A binder for the Burkholderiaceae phosphopantetheine-binding protein faced a mixed chemical problem. The site combined exposed hydrophobic side chains on helices with charged residues at its margins, and a partner had to cover the former while accommodating the latter.

Target sequence: MKAAIRTILSEVARLDVPVESLDDQADLYAAGLSSLATVHVMLAMENTLGIEIPDRLLTRQLFRSISSLAAAAEQIKQEQEAA

Starting nanobody (VHH), 126 residues: EVQLLESGGGEVQPGGSLRLSCAASGFTFNKYVMSWYRQAPGKQREWVSTIDYRGLAFYAESVKGRFTISRDNAKNTLYLQMSSLRAEDTAVYYCAALSLVPAPDDPDDLKPVEYWGQGTLVTVKP

Folding the sequences together gives this model.
Amino acid sequence: MKAAIRTILSEVARLDVPVESLDDQADLYAAGLSSLATVHVMLAMENTLGIEIPDRLLTRQLFRSISSLAAAAEQIKQEQEAA
Amino acid sequence: EVQLLESGGGEVQPGGSLRLSCAASGFTFNKYVMSWYRQAPGKQREWVSTIDYRGLAFYAESVKGRFTISRDNAKNTLYLQMSSLRAEDTAVYYCAALSLVPAPDDPDDLKPVEYWGQGTLVTVKP
């Protein structure tokens, strides 16, 4: 999951630093993630990973780190497969 | 009053090309991520392509190399150039706009704002 998130961020997030240079817990906003880029990251996650992010998870904390994005994506995939 | 109006659909032979347009009004076009989706009869809606406000494009694997998404922020218009069309590309094509805005009572909560067009039919004939 984290590798897929890193690929998505490198393609659409337009960060100020290479994604490879970031720890999993590094603050993506501090790395240059703009509020407008969060929309593109969300759509790329949904359409690449085959998930639909519920409104309850659409928070600033969702986009804070690679770990937060990956954890949310794993949880959503598990919920969709159990349904 | 928000409006997304698709045009440019029609019938085309296999291997042919079409250019779809989506005229937008009633919102700040350059603050939205724009997408094309399609739905064939009896199938679920399928994502085709997305383009951000600065022009960075992302494509479904099934259309990479054949379709090109673009936008003209000065004309408030989204485009999809389709080439090498195949029978499986037959669908109603929808224009969509998406933004995430902070909720008025909780700035940590992000509220999606979505707008959709009515669609334009593309038919690829045998």

All structures and binding outcomes here were computed, not measured. Numbering is sequential along each chain and follows no antibody scheme. Residues belong to the binder unless marked as the target's. Each round began from the running best, initially the starting nanobody, and only improvements were carried forward.

## Round 1: S99->K/D108->G

In CDR3, S99 grazed target V39, and D108 shared a backbone hydrogen bond with target R60. In prediction, S99->K/D108->G came out far behind the running best. No reliable binding arrangement emerged. Lysine may have crowded the interface, or glycine may have loosened the loop.

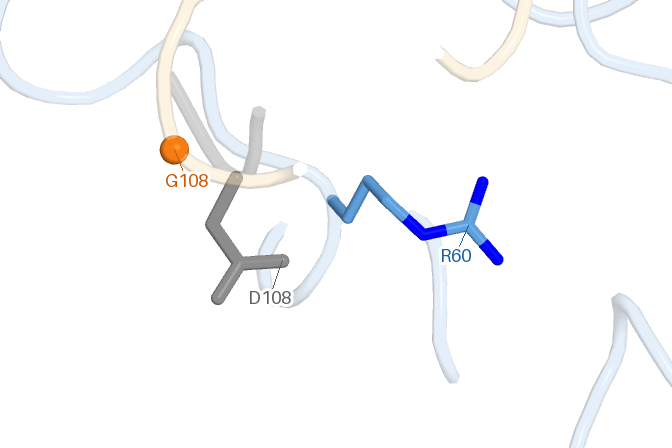
D108->G laid onto the earlier pose near target R60, with the old side chain gray, the new residue orange and the target blue. Dashes in these pictures mark polar contacts in a single prediction; the text follows the consensus of the predictions, so the two can differ.

## Round 2: K31->D

K31, in CDR1, lay at the edge of target L36. Given K31->D, the binder was predicted to bind better, and the mutation was kept. D31 remained peripheral, while T50 replaced L56 against target H40. The change of charge may have helped, but the local contacts did not explain the gain.

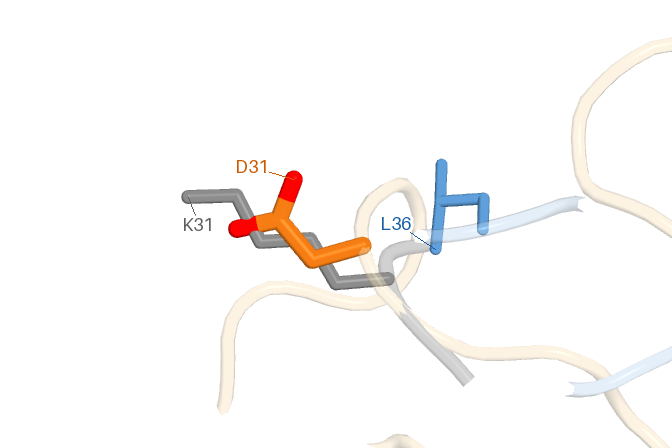
K31->D beside target L36.

## Round 3: L100->F/D108->G/P112->L

L100 rested against target V39, M42 and F63, D108 bonded to the backbone of target R60, and P112 met target L58. With L100->F/D108->G/P112->L, computed affinity fell sharply relative to the running best. The complex could not be modelled with confidence. Sharing D108->G with round 1 made glycine a suspect, though losing proline could also have relaxed the loop.

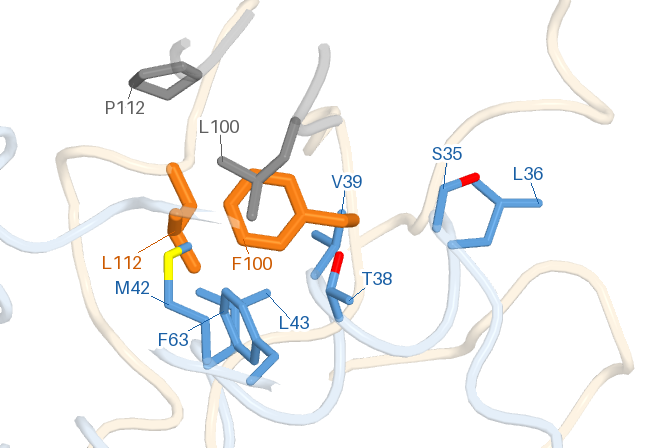
L100->F/P112->L laid onto the earlier pose, near target V39, M42, L43 and F63.

## Round 4: F58->A

F58, in CDR2, covered target E11, V12 and A44. The prediction for F58->A was that it bound about as well as the running best, which was retained. Alanine only brushed target H40, suggesting that the ring's contacts had brought little net benefit.

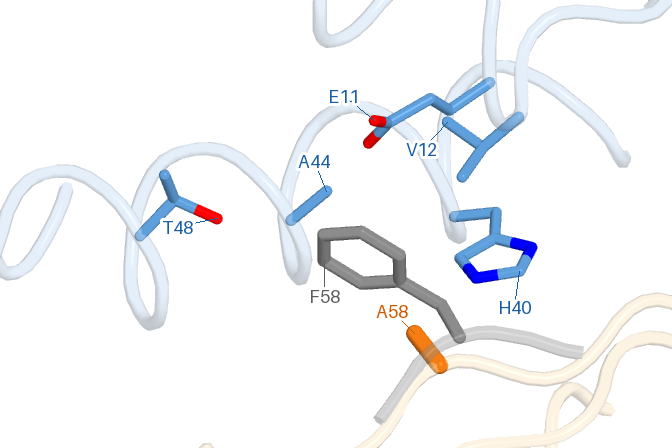
F58->A with target E11, V12, H40 and A44.

## Round 5: F58->M/L98->I/D109->R

F58 lay on target E11, V12 and A44, and L98 on target V39, M42 and L43, while D109 skirted target D55 and L58. Compared with the running best, F58->M/L98->I/D109->R showed a gain in predicted affinity and was adopted. M58 retained target V12 and A44, I98 retained target V39 and L43, and R109 grazed target L58 and T59. Removing a negative charge near target D55 may have helped, but no mutation was tested alone.

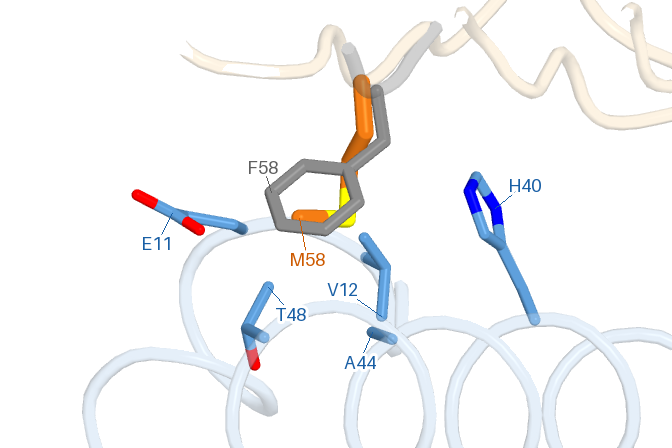
F58->M with target E11, V12, H40 and A44.

## Round 6: P107->Q

P107 made only glancing contact with target R60. When modelled, P107->Q finished level with the running best and was not kept. Glutamine was equally peripheral, so the loop apparently did not need proline here.

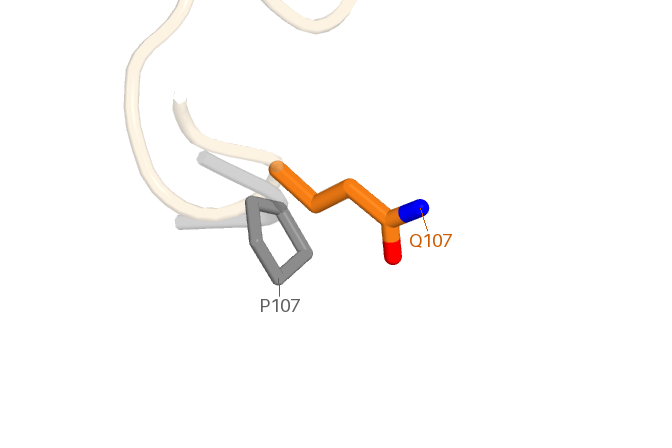
P107->Q, with no target residue close enough to draw.

## Round 7: Y53->D/R109->I

Y53 leaned on target L36, while R109 brushed target L58 and T59. Given Y53->D/R109->I, the binder was expected to bind better, and both mutations went forward. D53 still met target L36, and I109 grazed target L58. Elsewhere, V33 gained contact with target L36, and P112 with target D55. A smaller residue at 53 may have let V33 settle closer, although the mutations were not separated.

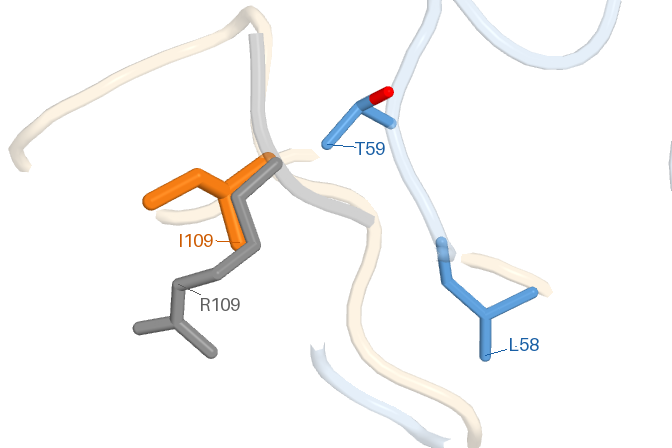
R109->I beside target L58 and T59.

## Round 8: Y32->I

Y32, in CDR1, scarcely reached target L36. With Y32->I, predicted affinity decreased relative to the running best. I32 was just as marginal, but V33 lost target L43 and I98 lost target V39. The tyrosine probably supported neighbours that did the packing.

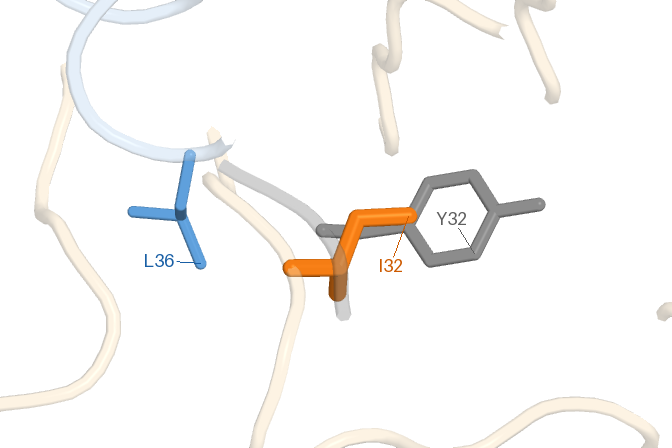
Y32->I near target L36.

## Round 9: D53->M

D53 sat against target L36. The D53->M variant, by computation, bound worse than the running best. Methionine preserved that contact, but V33 parted from target L36. Like the earlier tyrosine, the larger side chain may have held V33 away, despite its hydrophobic match to leucine.

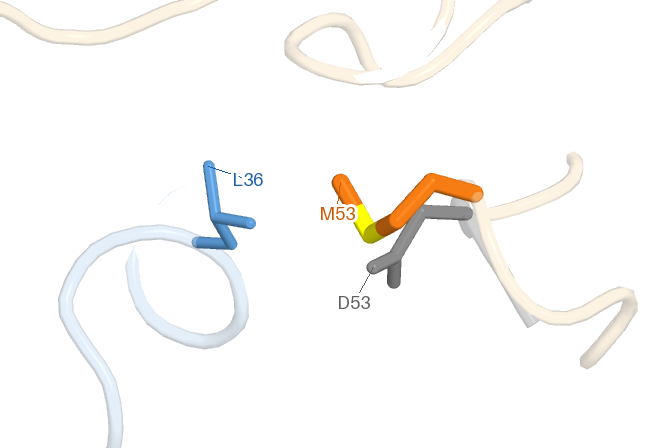
D53->M beside target L36.

## Round 10: L56->Y/M58->L/P107->D

L56 contacted target V12 and R14, M58 contacted target V12 and A44, and P107 grazed target R60. Against the running best, L56->Y/M58->L/P107->D showed a large loss of predicted affinity. Y56 kept only target R14, L58 added target E11, and D107 stayed peripheral. Tyrosine may have fitted poorly beside the arginine, but these modest changes did not explain so large a loss.

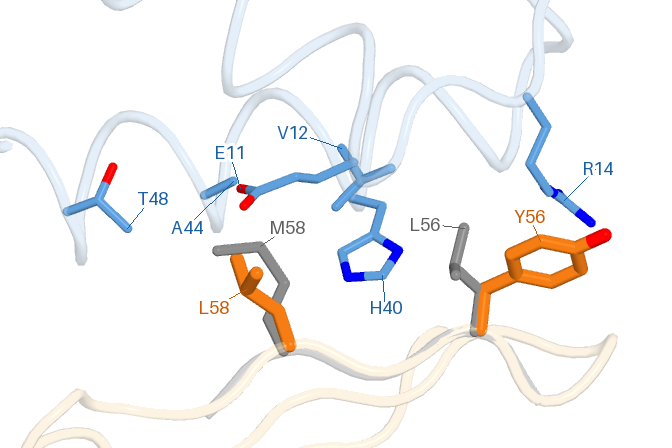
L56->Y/M58->L with target E11, V12, R14 and A44.

## Round 11: I98->H/L100->F/I109->K

I98 touched target V39 and L43, L100 touched target V39, M42 and F63, and I109 skimmed target L58. In the model, I98->H/L100->F/I109->K came out level with the running best and was set aside. H98 kept only target L43, F100 added target T38 and L58, and K109 remained marginal. Y37 gained a hydrogen bond to target N47, while P112 left target D55. Gains and losses may have cancelled.

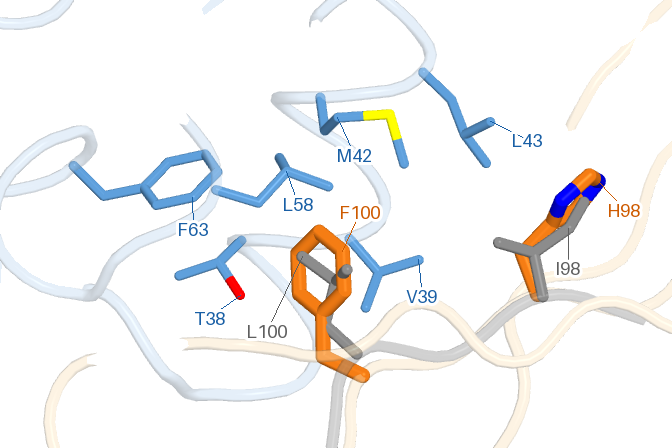
I98->H/L100->F among target T38, V39, M42, L43, L58 and F63.

## Round 12: L56->M/P107->E/L110->S

L56 met target V12 and R14, and P107 brushed target R60. L110 nestled among target L58, T59, R60 and F63, with a backbone hydrogen bond to target L58. Given L56->M/P107->E/L110->S, the binder was predicted to bind far worse, and no dependable complex was obtained. Replacing a well-packed leucine with small, polar serine was the likeliest cause, though it was not isolated.

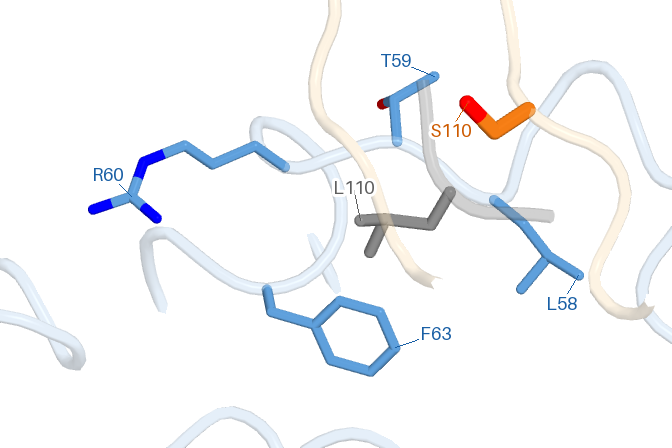
L110->S with target L58, T59, R60 and F63.

## Round 13: D108->S

D108 held target R60 through a backbone hydrogen bond. With D108->S, computed affinity roughly matched the running best, which stood. Serine made the same bond, so the carboxylate appeared dispensable. If glycine had done harm earlier, flexibility was a likelier reason than lost charge.

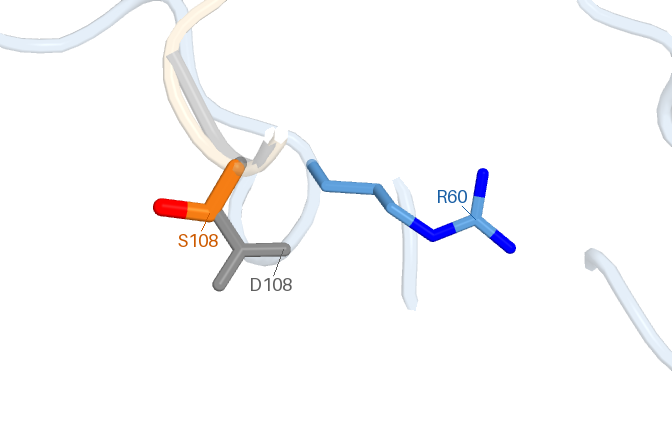
D108->S beside target R60.

## Round 14: S35->R/L56->V/I109->F

S35 grazed target L43, L56 rested on target V12 and R14, and I109 brushed target L58. The prediction for S35->R/L56->V/I109->F was much weaker binding than the running best. The binder shifted, placing R35 on target L43 and F109 on target L58, T59, R60 and F63. L100 and L110 reached target S35, and K111 paired with target D55. However, V56 had no stable contact, V33 left target L36, M58 left target A44, and the salt bridge from D52 to target R14 broke. Added bulk may have levered CDR2 away.

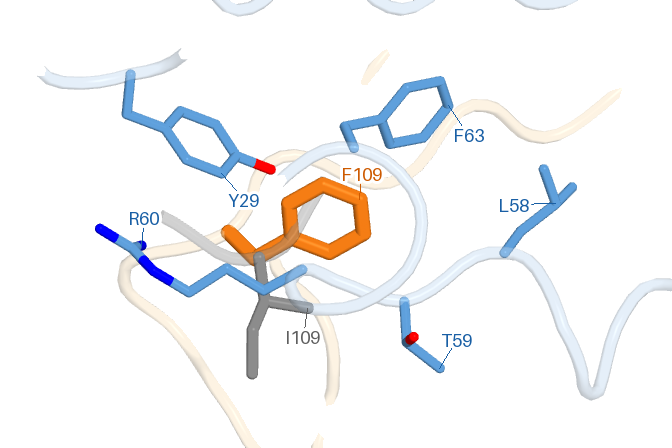
I109->F with target Y29, L58, T59, R60 and F63, the old binder laid onto the new pose.

## Round 15: D52->T

D52, in CDR2, formed a salt bridge with target R14. Compared with the running best, the binder carrying D52->T showed a large drop in predicted affinity. Neutral threonine rested against target H40 instead. This single mutation pointed to the charge pair as a major support of the interface.

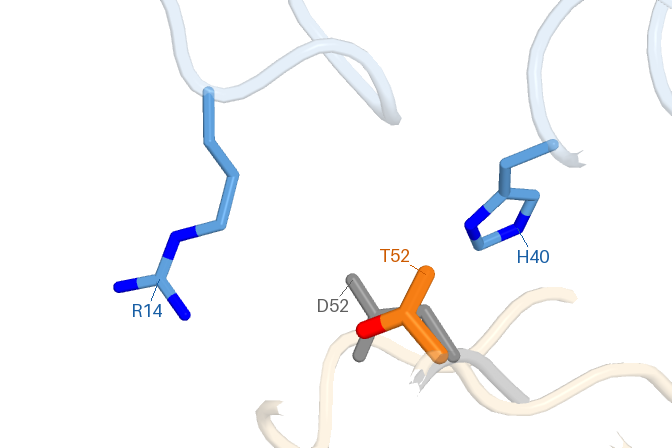
D52->T with target R14 and H40.

## Round 16: G55->E/I98->L

G55 lay just within reach of target R14, and I98 contacted target V39 and L43. When modelled, G55->E/I98->L finished even with the running best and was not adopted. L98 added target M42, and R54 gained a backbone hydrogen bond to target R14. E55 formed no salt bridge, which may explain why the added charge brought no evident benefit.

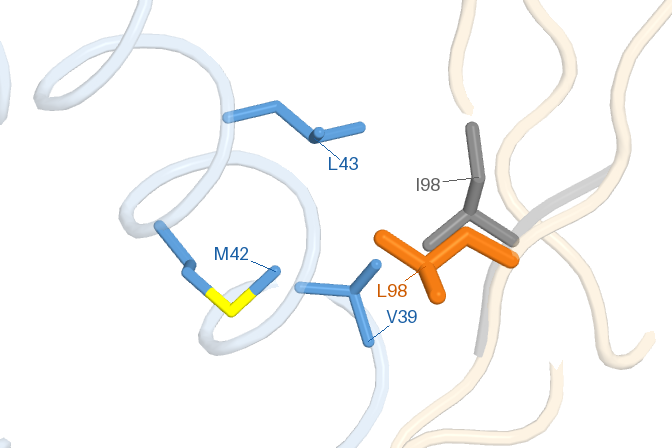
I98->L with target V39, M42 and L43.

## Round 17: L56->V/I109->L

L56 touched target V12 and R14, while I109 skimmed target L58. Given L56->V/I109->L, the binder was expected to bind about the same, so the running best remained. V56 kept only target R14, and L109 stayed peripheral. D53 gained a salt bridge to target R14, while L110 lost target R60, possibly an even trade. Valine at 56 therefore seemed insufficient to explain round 14.

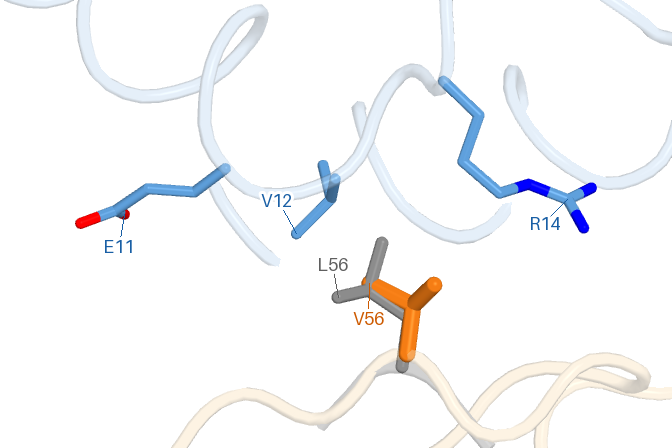
L56->V near target E11, V12 and R14.

## The overall best

The best design came from round 7 and carried K31->D/Y53->D/F58->M/L98->I/D109->I relative to the start. It was predicted to bind far better than the starting nanobody, with moderate confidence in its modelled interface.

Final sequence: EVQLLESGGGEVQPGGSLRLSCAASGFTFNDYVMSWYRQAPGKQREWVSTIDDRGLAMYAESVKGRFTISRDNAKNTLYLQMSSLRAEDTAVYYCAAISLVPAPDDPDILKPVEYWGQGTLVTVKP

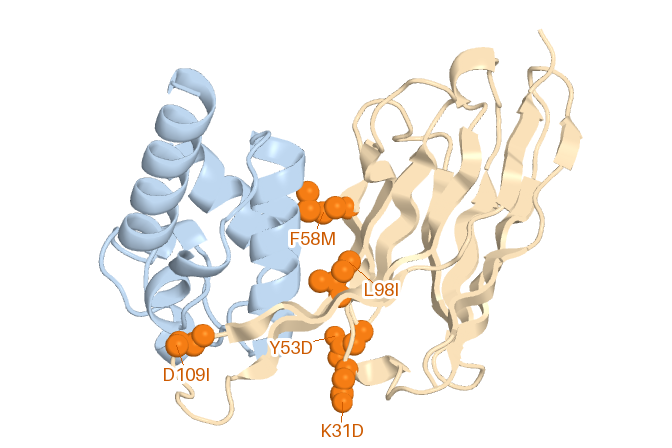
The final complex, with the target pale blue, the binder pale orange and side chains that differ from the start as orange spheres.

## What the target wanted

The predictions favored a hydrophobic center, with V33, I98 and L100 covering target L36, V39, M42, L43 and F63. On one flank, they favored aspartate at 52 to pair with target R14. On the other, they favored leucine at 110, with backbone hydrogen bonds from 108 and 110 to target R60 and L58. Near target L36, aspartate was preferred at 31 and 53, and tyrosine at 32.

Alanine at 58, glutamine at 107 and serine at 108 were each tolerated, and 109 accepted several side chains in combination with other mutations. The predictions argued against removing the charge at 52, placing methionine at 53 or placing isoleucine at 32. Less certainly, because these mutations came in groups, they disfavored glycine at 108, serine at 110 and added bulk at 35, 56 and 109.